Scientist: The target is a PilZ domain-containing protein, and the site spans strands, loops and a helical region near its C-terminus. The binder is a nanobody, numbered sequentially rather than by an antibody scheme.

Target sequence: MYDREQRFKMEDTMNAARIEYTEKGVMNAASRRCDIVRISMSSATLAILTQFNLPKQFYLDIPDARITKVGCLLMKVNVNNTIEVRFLRLLTQKELNKIFVYSTHPAHRDYVLDIRA

Starting nanobody: QVQLVESGGGMVQPGGSLRLSCAASGFTFSDSPMSWVRRAPGKGPEWVSSIYGVNNVKIYADSVKGRFTISRDNAKNTLYLQMNSLKPEDTALYYCAKHSIIGGRHRIDWGQGTQVTVSS

Folding the sequences together gives this model.
């Protein structure tokens, strides 16, 4: 494959996550729960049903992987209740590996070992 | 203790429909990722579908997309699988699965399964 504009492949995943931001008209920090459904070192697709008044920038937390305050730029709002974000820093390979360890997506599970119990 | 009890299996002709149910107890149902996994005769387990709690994100194996629908009713602690346009290759023992992270490790709790047989 030609070395393309996007240097990091998006991988399927499923991780509980949270975005943090300041709401317009409210001086307090706010948060919304979401799920990470695709991710690379530089970007993610987030499932989030409550898209009302999303800011252009926010932080992403991934509690199970102990990853907090990853800066995000909102790139696109999709019609299927997902959003595309770009990280304001690259994730490390160690961070991605931790995310996949805690992923419940079948690409990261071995059901043969689990069902024998 | 986690308890999962599947029901709704049976015999049906090709093209028919069934709805599987999984009654759940012993955990906080609304927050738990849940899956359907099936095992056909002579084969290993095959993941079918999953649903994720906070936003009801639903994912499906390619072999069932467009035919099966996963859903849940948090008030009844019940997971569902609506199976339409059934094919003989859908014949399998269908398991309900609950996912959790305990002590930094994945754990899956399984039901006993419900048999689905699709034949002419």
């Amino acid at each position: 494959m030609y070395d393309r504009e996007q240097r990091f492949k998006m991988e399927d995943t499923m991780n509980a996550a949270r975005i943090e931001y300041t709401e317009k008209g409210v001086m307090n920090a706010a948060s919304r729960r979401c799920d990470i459904v695709r991710i690379s070192m530089s970007s993610a697709t987030l499932a989030i049903l409550t898209q009302f008044n999303l800011p252009k920038q926010f932080y992403l937390d991934i509690p199970d992987a102990r990853i907090t305050k990853v800066g995000c730029l909102l790139m696109k709002v999709n019609v299927n209740n997902t959003i595309e974000v770009r990280f304001l820093r690259l994730l490390t390979q160690k961070e991605l590996n931790k995310i996949f360890v805690y992923s419940t997506h079948p690409a990261h599970r071995d059901y043969v070992l689990d069902i024998r119990a | 203790q986690v308890q999962l009890v599947e029901s709704g299996g049976g015999m049906v002709q090709p093209g028919g429909s069934l709805r599987l149910s999984c009654a759940a107890s012993g955990f906080t149902f609304s927050d738990s990722p849940m899956s359907w996994v099936r095992r056909a005769p002579g084969k290993g387990p095959e993941w079918v579908s999953s649903i994720y709690g906070v936003n009801n994100v639903k994912i499906y194996a390619d072999s069932v997309k467009g035919r099966f629908t996963i859903s849940r009713d948090n008030a009844k602690n019940t997971l569902y699988l609506q199976m339409n346009s059934l094919k003989p290759e859908d014949t399998a023992l269908y398991y309900c699965a609950k996912h959790s992270i305990i002590g930094g490790r994945h754990r899956i709790d399984w039901g006993q399964g419900t048999q689905v047989t699709v034949s002419s």

Colleague: The structures are computed rather than measured, as is each verdict on whether binding rises, falls or holds.

Scientist: What does P33Y+G53A do, in CDR1 and CDR2?

Colleague: It ranks far better and becomes the baseline. P33 rests against target T104, whereas tyrosine packs against M14, N15 and D35 and hydrogen-bonds to R33, D35 and the N15 and A16 backbones. Binder position 53, previously without steady contact, gains a backbone hydrogen bond to target D35. These gains plausibly outweigh the bonds binder N55 loses, though neither change is isolated.

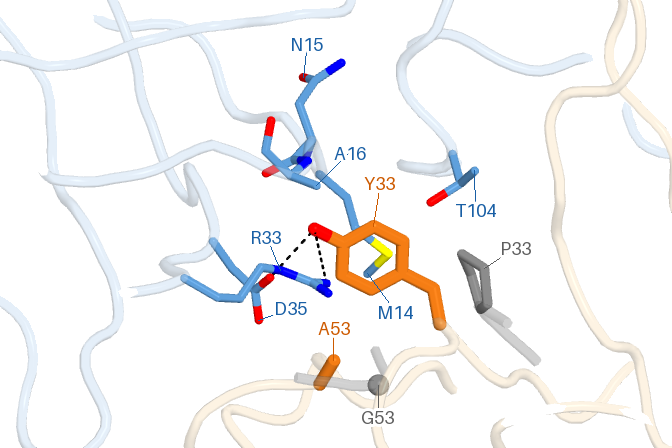
P33Y+G53A, with old side chains gray, new ones orange, and target residues including M14, R33 and D35 blue. In every panel, a dashed line is a polar contact in that particular model; the text goes by what most predictions agree on, which may be fewer bonds.

Scientist: And Y33D at that same position?

Colleague: It ranks far worse, with no reliable pose. Aspartate removes the ring lying against target M14 and N15, and may be repelled by D35.

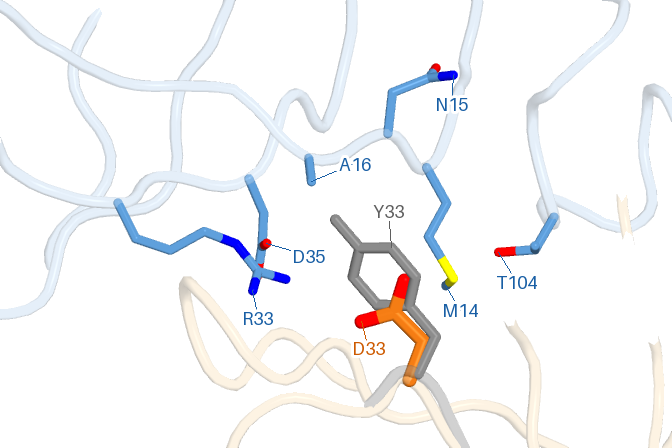
Y33D overlaid on the baseline pose, near target M14, N15 and D35.

Scientist: How does Y52I fare in CDR2?

Colleague: It is expected to be a much weaker binder. Isoleucine still touches target M14 and D35, but loses tyrosine's contact with target V37 and its hydrogen bond to the T13 backbone. Hydrophobic character alone seems insufficient.

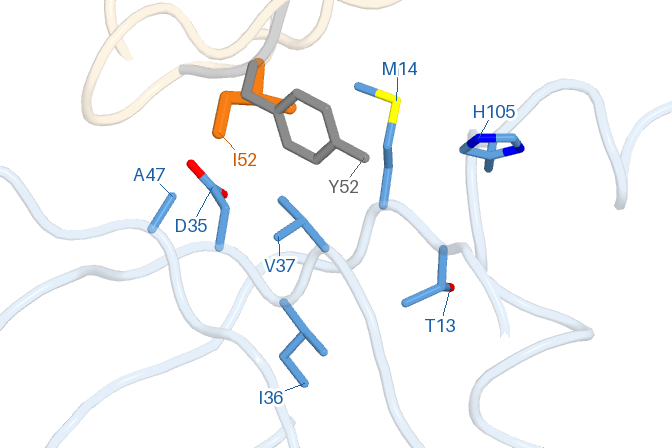
Y52I beside target T13, M14, D35 and V37.

Scientist: What about N55D, further along CDR2?

Colleague: It is far inferior by the score. Asparagine touches target A47 and hydrogen-bonds to the I48, N80 and N81 backbones. The variant cannot be placed confidently, but a negative charge may sit poorly near backbone carbonyls.

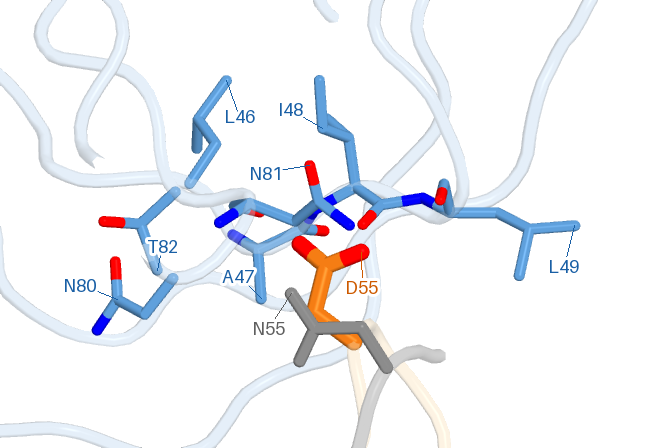
N55D overlaid on the baseline pose, near target A47, I48, N80 and N81.

Scientist: And the round with Y33D+H106W?

Colleague: That ranks far worse. In CDR3, H106 lies against target Y102 and R109, hydrogen-bonding to R109 and the V101 backbone. No dependable pose shows what tryptophan does, and Y33D alone already ranks far worse.

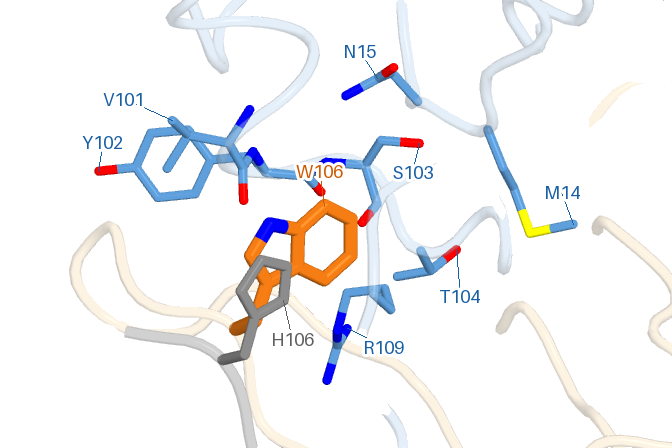
H106W overlaid on the baseline pose, near target V101, Y102 and R109.

Scientist: What comes of V54Y+V57N, both in CDR2?

Colleague: The pair is predicted to be strongly deleterious. V54 nestles among target R33, C34, D35, I48 and L49, and tyrosine loses the last two. Binder position 57 only grazes the target either way. Backbone hydrogen bonds from binder D31 and A53 also disappear, so the ring may fit poorly, although V57N could contribute.

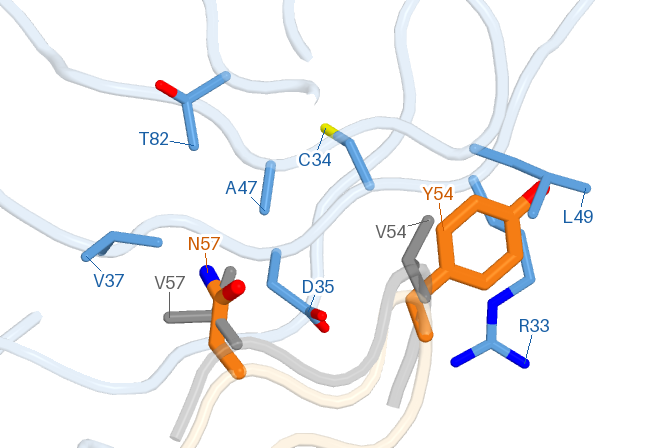
V54Y+V57N beside target R33, D35, A47 and T82.

Scientist: How about I108R in CDR3?

Colleague: It is predicted to be neutral, so the baseline stays. Both side chains contact target Y111 and D114. Arginine adds a salt bridge to D114 but approaches the target's positive R109, and the effects may cancel.

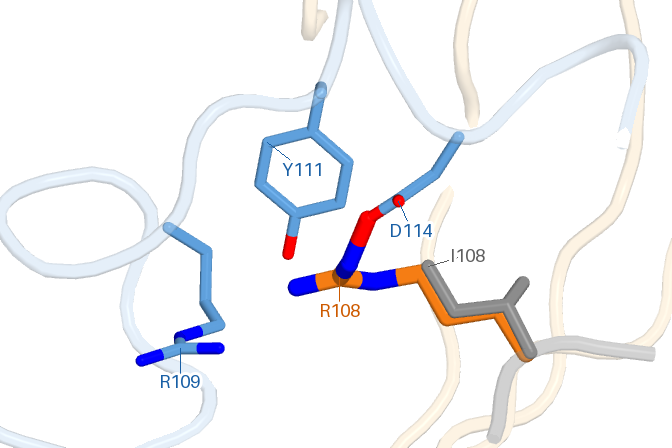
I108R beside target R109, Y111 and D114.

Scientist: What happens with Y33R+Y52R?

Colleague: It ranks far worse, and no trustworthy pose emerges. Both tyrosines cover target M14 and D35 and hydrogen-bond to nearby backbone. Flexible arginines probably cannot reproduce that fit, even with an acidic partner available.

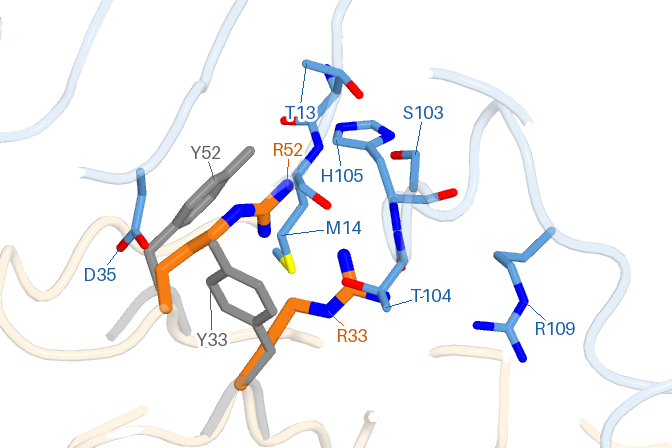
Y33R+Y52R overlaid on the baseline pose, near target T13, M14 and D35.

Scientist: And V54P?

Colleague: A much weaker binder is expected. Proline keeps only valine's contact with target R33 and, having no amide hydrogen, loses the backbone bond to D35. The pose shifts, and binder Y33 lets go of target N15.

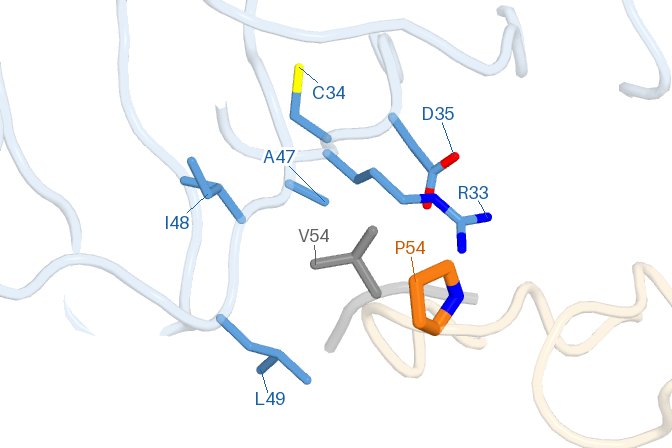
V54P beside target R33, C34, D35 and I48.

Scientist: Where does N55F+H106L land?

Colleague: It is far inferior by the score. Neither new side chain can form the old hydrogen bonds, around target N80 for position 55 or R109 for position 106. Without a reliable pose, the cause stays uncertain.

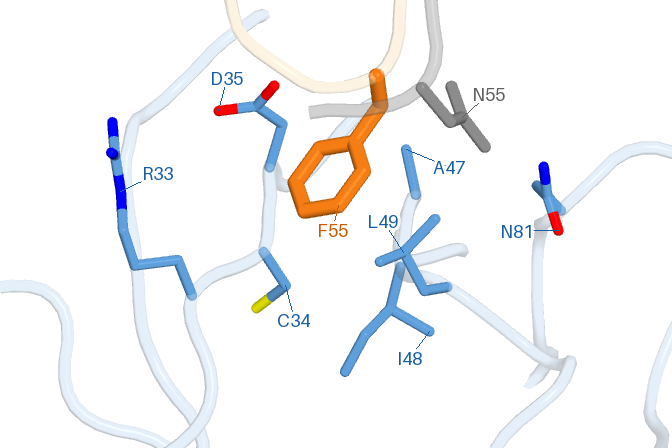
N55F beside target A47, I48 and N81.

Scientist: What of Y52M+H106W?

Colleague: This ranks far worse, again with uncertain placement. Methionine lacks the hydroxyl that reaches target T13, and tryptophan may crowd the space by target Y102 and R109. Either could be responsible.

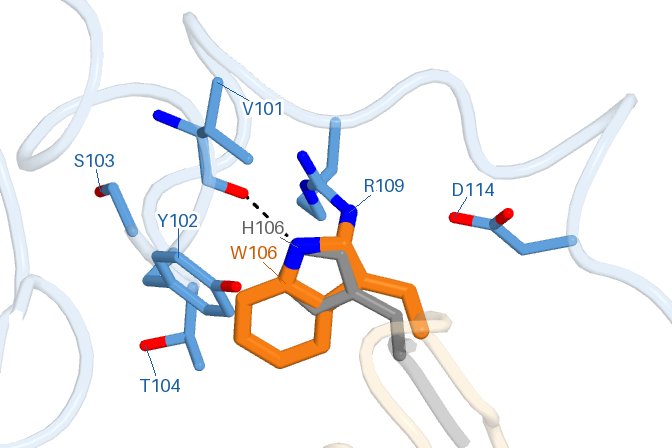
H106W beside target V101, Y102 and R109.

Scientist: How does Y52T+V54H compare?

Colleague: It ranks worse. Threonine keeps target M14 and gains a hydrogen bond to D35, but loses target T13 and V37. Histidine hydrogen-bonds to target R33 while giving up valine's other contacts. The new polar bonds apparently fall short of replacing the old fit.

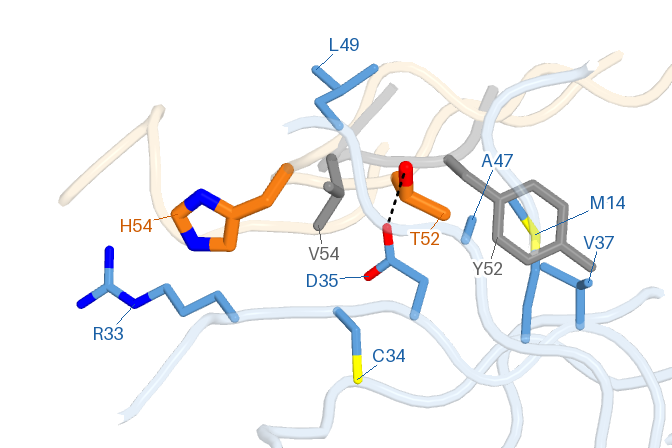
Y52T+V54H beside target M14, R33 and D35.

Scientist: What does K58A do in CDR2?

Colleague: It ranks better and becomes the baseline. Neither lysine nor alanine touches the target consistently, so the contacts do not explain the gain.

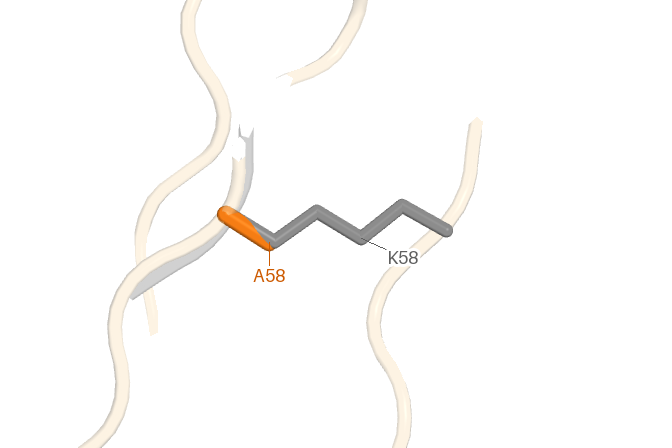
K58A, with no target residue close enough to draw.

Scientist: And S50L+N55G, also in CDR2?

Colleague: The pair is predicted to be beneficial and is carried forward. Serine only brushes target M14, whereas leucine packs against M14 and P106, plausibly filling a hydrophobic gap. Glycine trades asparagine's contacts for a backbone hydrogen bond to target N81, while binder V54 and V57 settle against target A47. The credit cannot be divided between the changes.

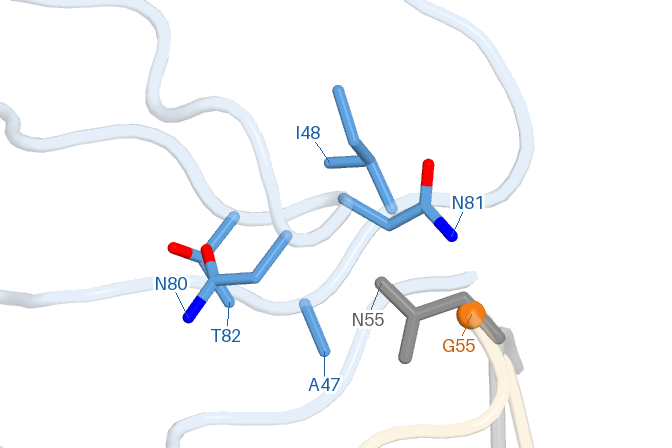
N55G beside target A47, N80 and N81.

Scientist: What follows from H106I?

Colleague: It ranks far worse. In this baseline, histidine contacts target R109, Y111 and D114, and hydrogen-bonds to D114. Isoleucine keeps the first two but loses D114, suggesting that this spot favors a polar partner.

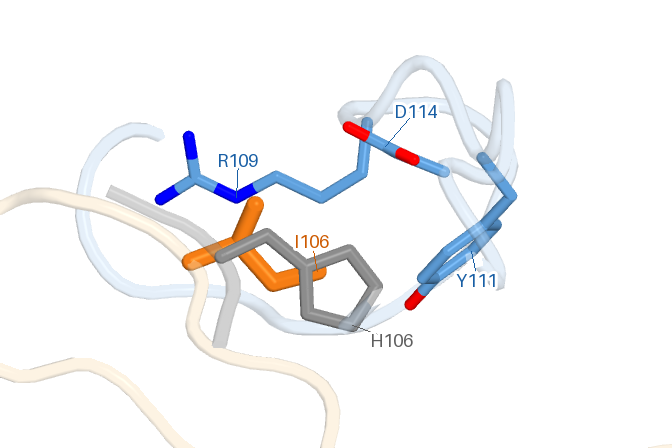
H106I beside target R109, Y111 and D114.

Scientist: How about Y52L?

Colleague: It is predicted to be strongly deleterious. Leucine retains target M14, D35 and V37 but loses the T13 hydrogen bond. The pose shifts, and binder D31 loses its salt bridge to target R33. As with isoleucine, tyrosine's reach and hydroxyl appear to matter.

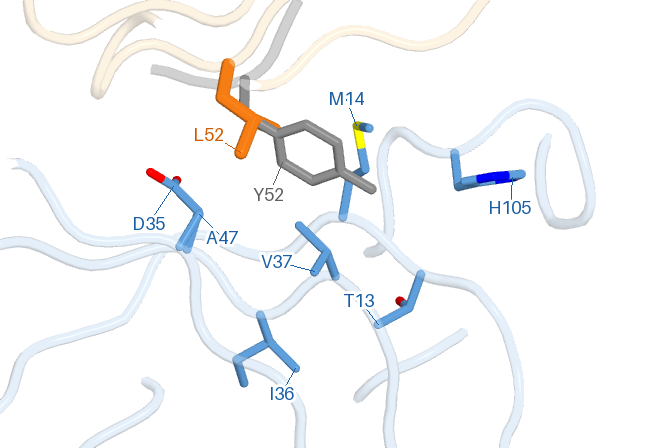
Y52L beside target T13, M14, D35 and V37.

Scientist: And V54A+H99L, in CDR2 and CDR3?

Colleague: It is inferior by the score. Alanine touches only target L49, losing valine's packing against C34, A47 and I48 and its backbone bond to D35. Binder position 99 moves from target Y111 to T104. Lost packing at either position could explain the drop.

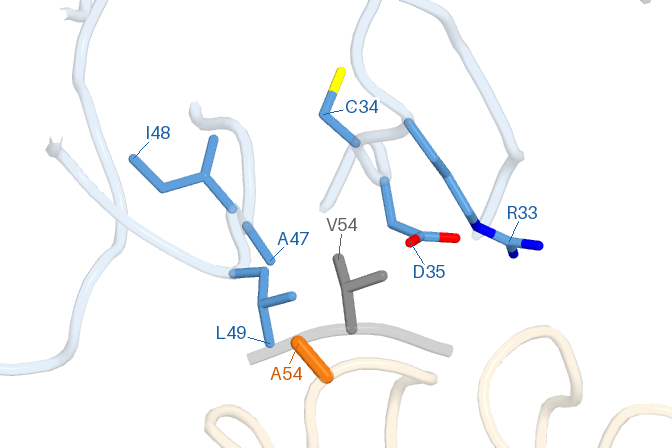
V54A beside target C34, D35, I48 and L49.

Scientist: Which design is best overall?

Colleague: The one carrying P33Y+S50L+G53A+N55G+K58A, which ranks far better than the start and has a confidently predicted interface.

Its sequence: QVQLVESGGGMVQPGGSLRLSCAASGFTFSDSYMSWVRRAPGKGPEWVSLIYAVGNVAIYADSVKGRFTISRDNAKNTLYLQMNSLKPEDTALYYCAKHSIIGGRHRIDWGQGTQVTVSS

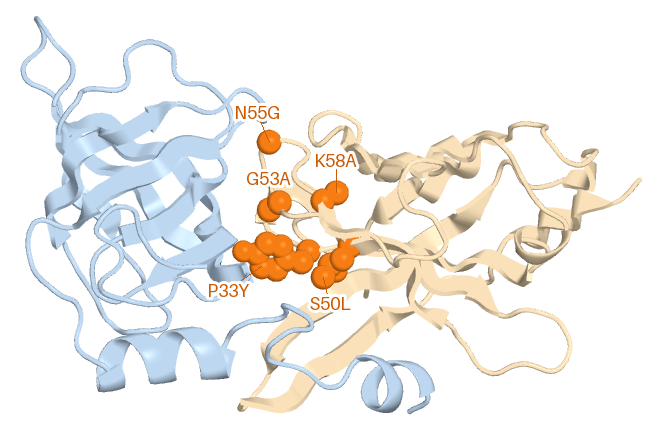
The final complex, with the target pale blue, the binder pale orange, and side chains differing from the start as orange spheres.

Scientist: So what does this target want from a binder?

Colleague: The predictions favor tyrosines at binder positions 33 and 52, covering target M14 and D35 while hydrogen-bonding to nearby backbone. They favor compact A53 and V54, whose backbones engage target D35, and hydrophobic L50 paired with G55. Alanine is preferred to lysine at 58, for unclear reasons. In CDR3, histidine at 106 suits target D114, while 108 accepts isoleucine or arginine. Framework residues W47 and W110 cover target Y111 and I115 respectively, though neither is varied.

The predictions argue against replacing either tyrosine, and against proline at 54, aspartate at 55 or isoleucine at 106. Other departures from V54 also look unfavorable, though that evidence comes only from paired changes.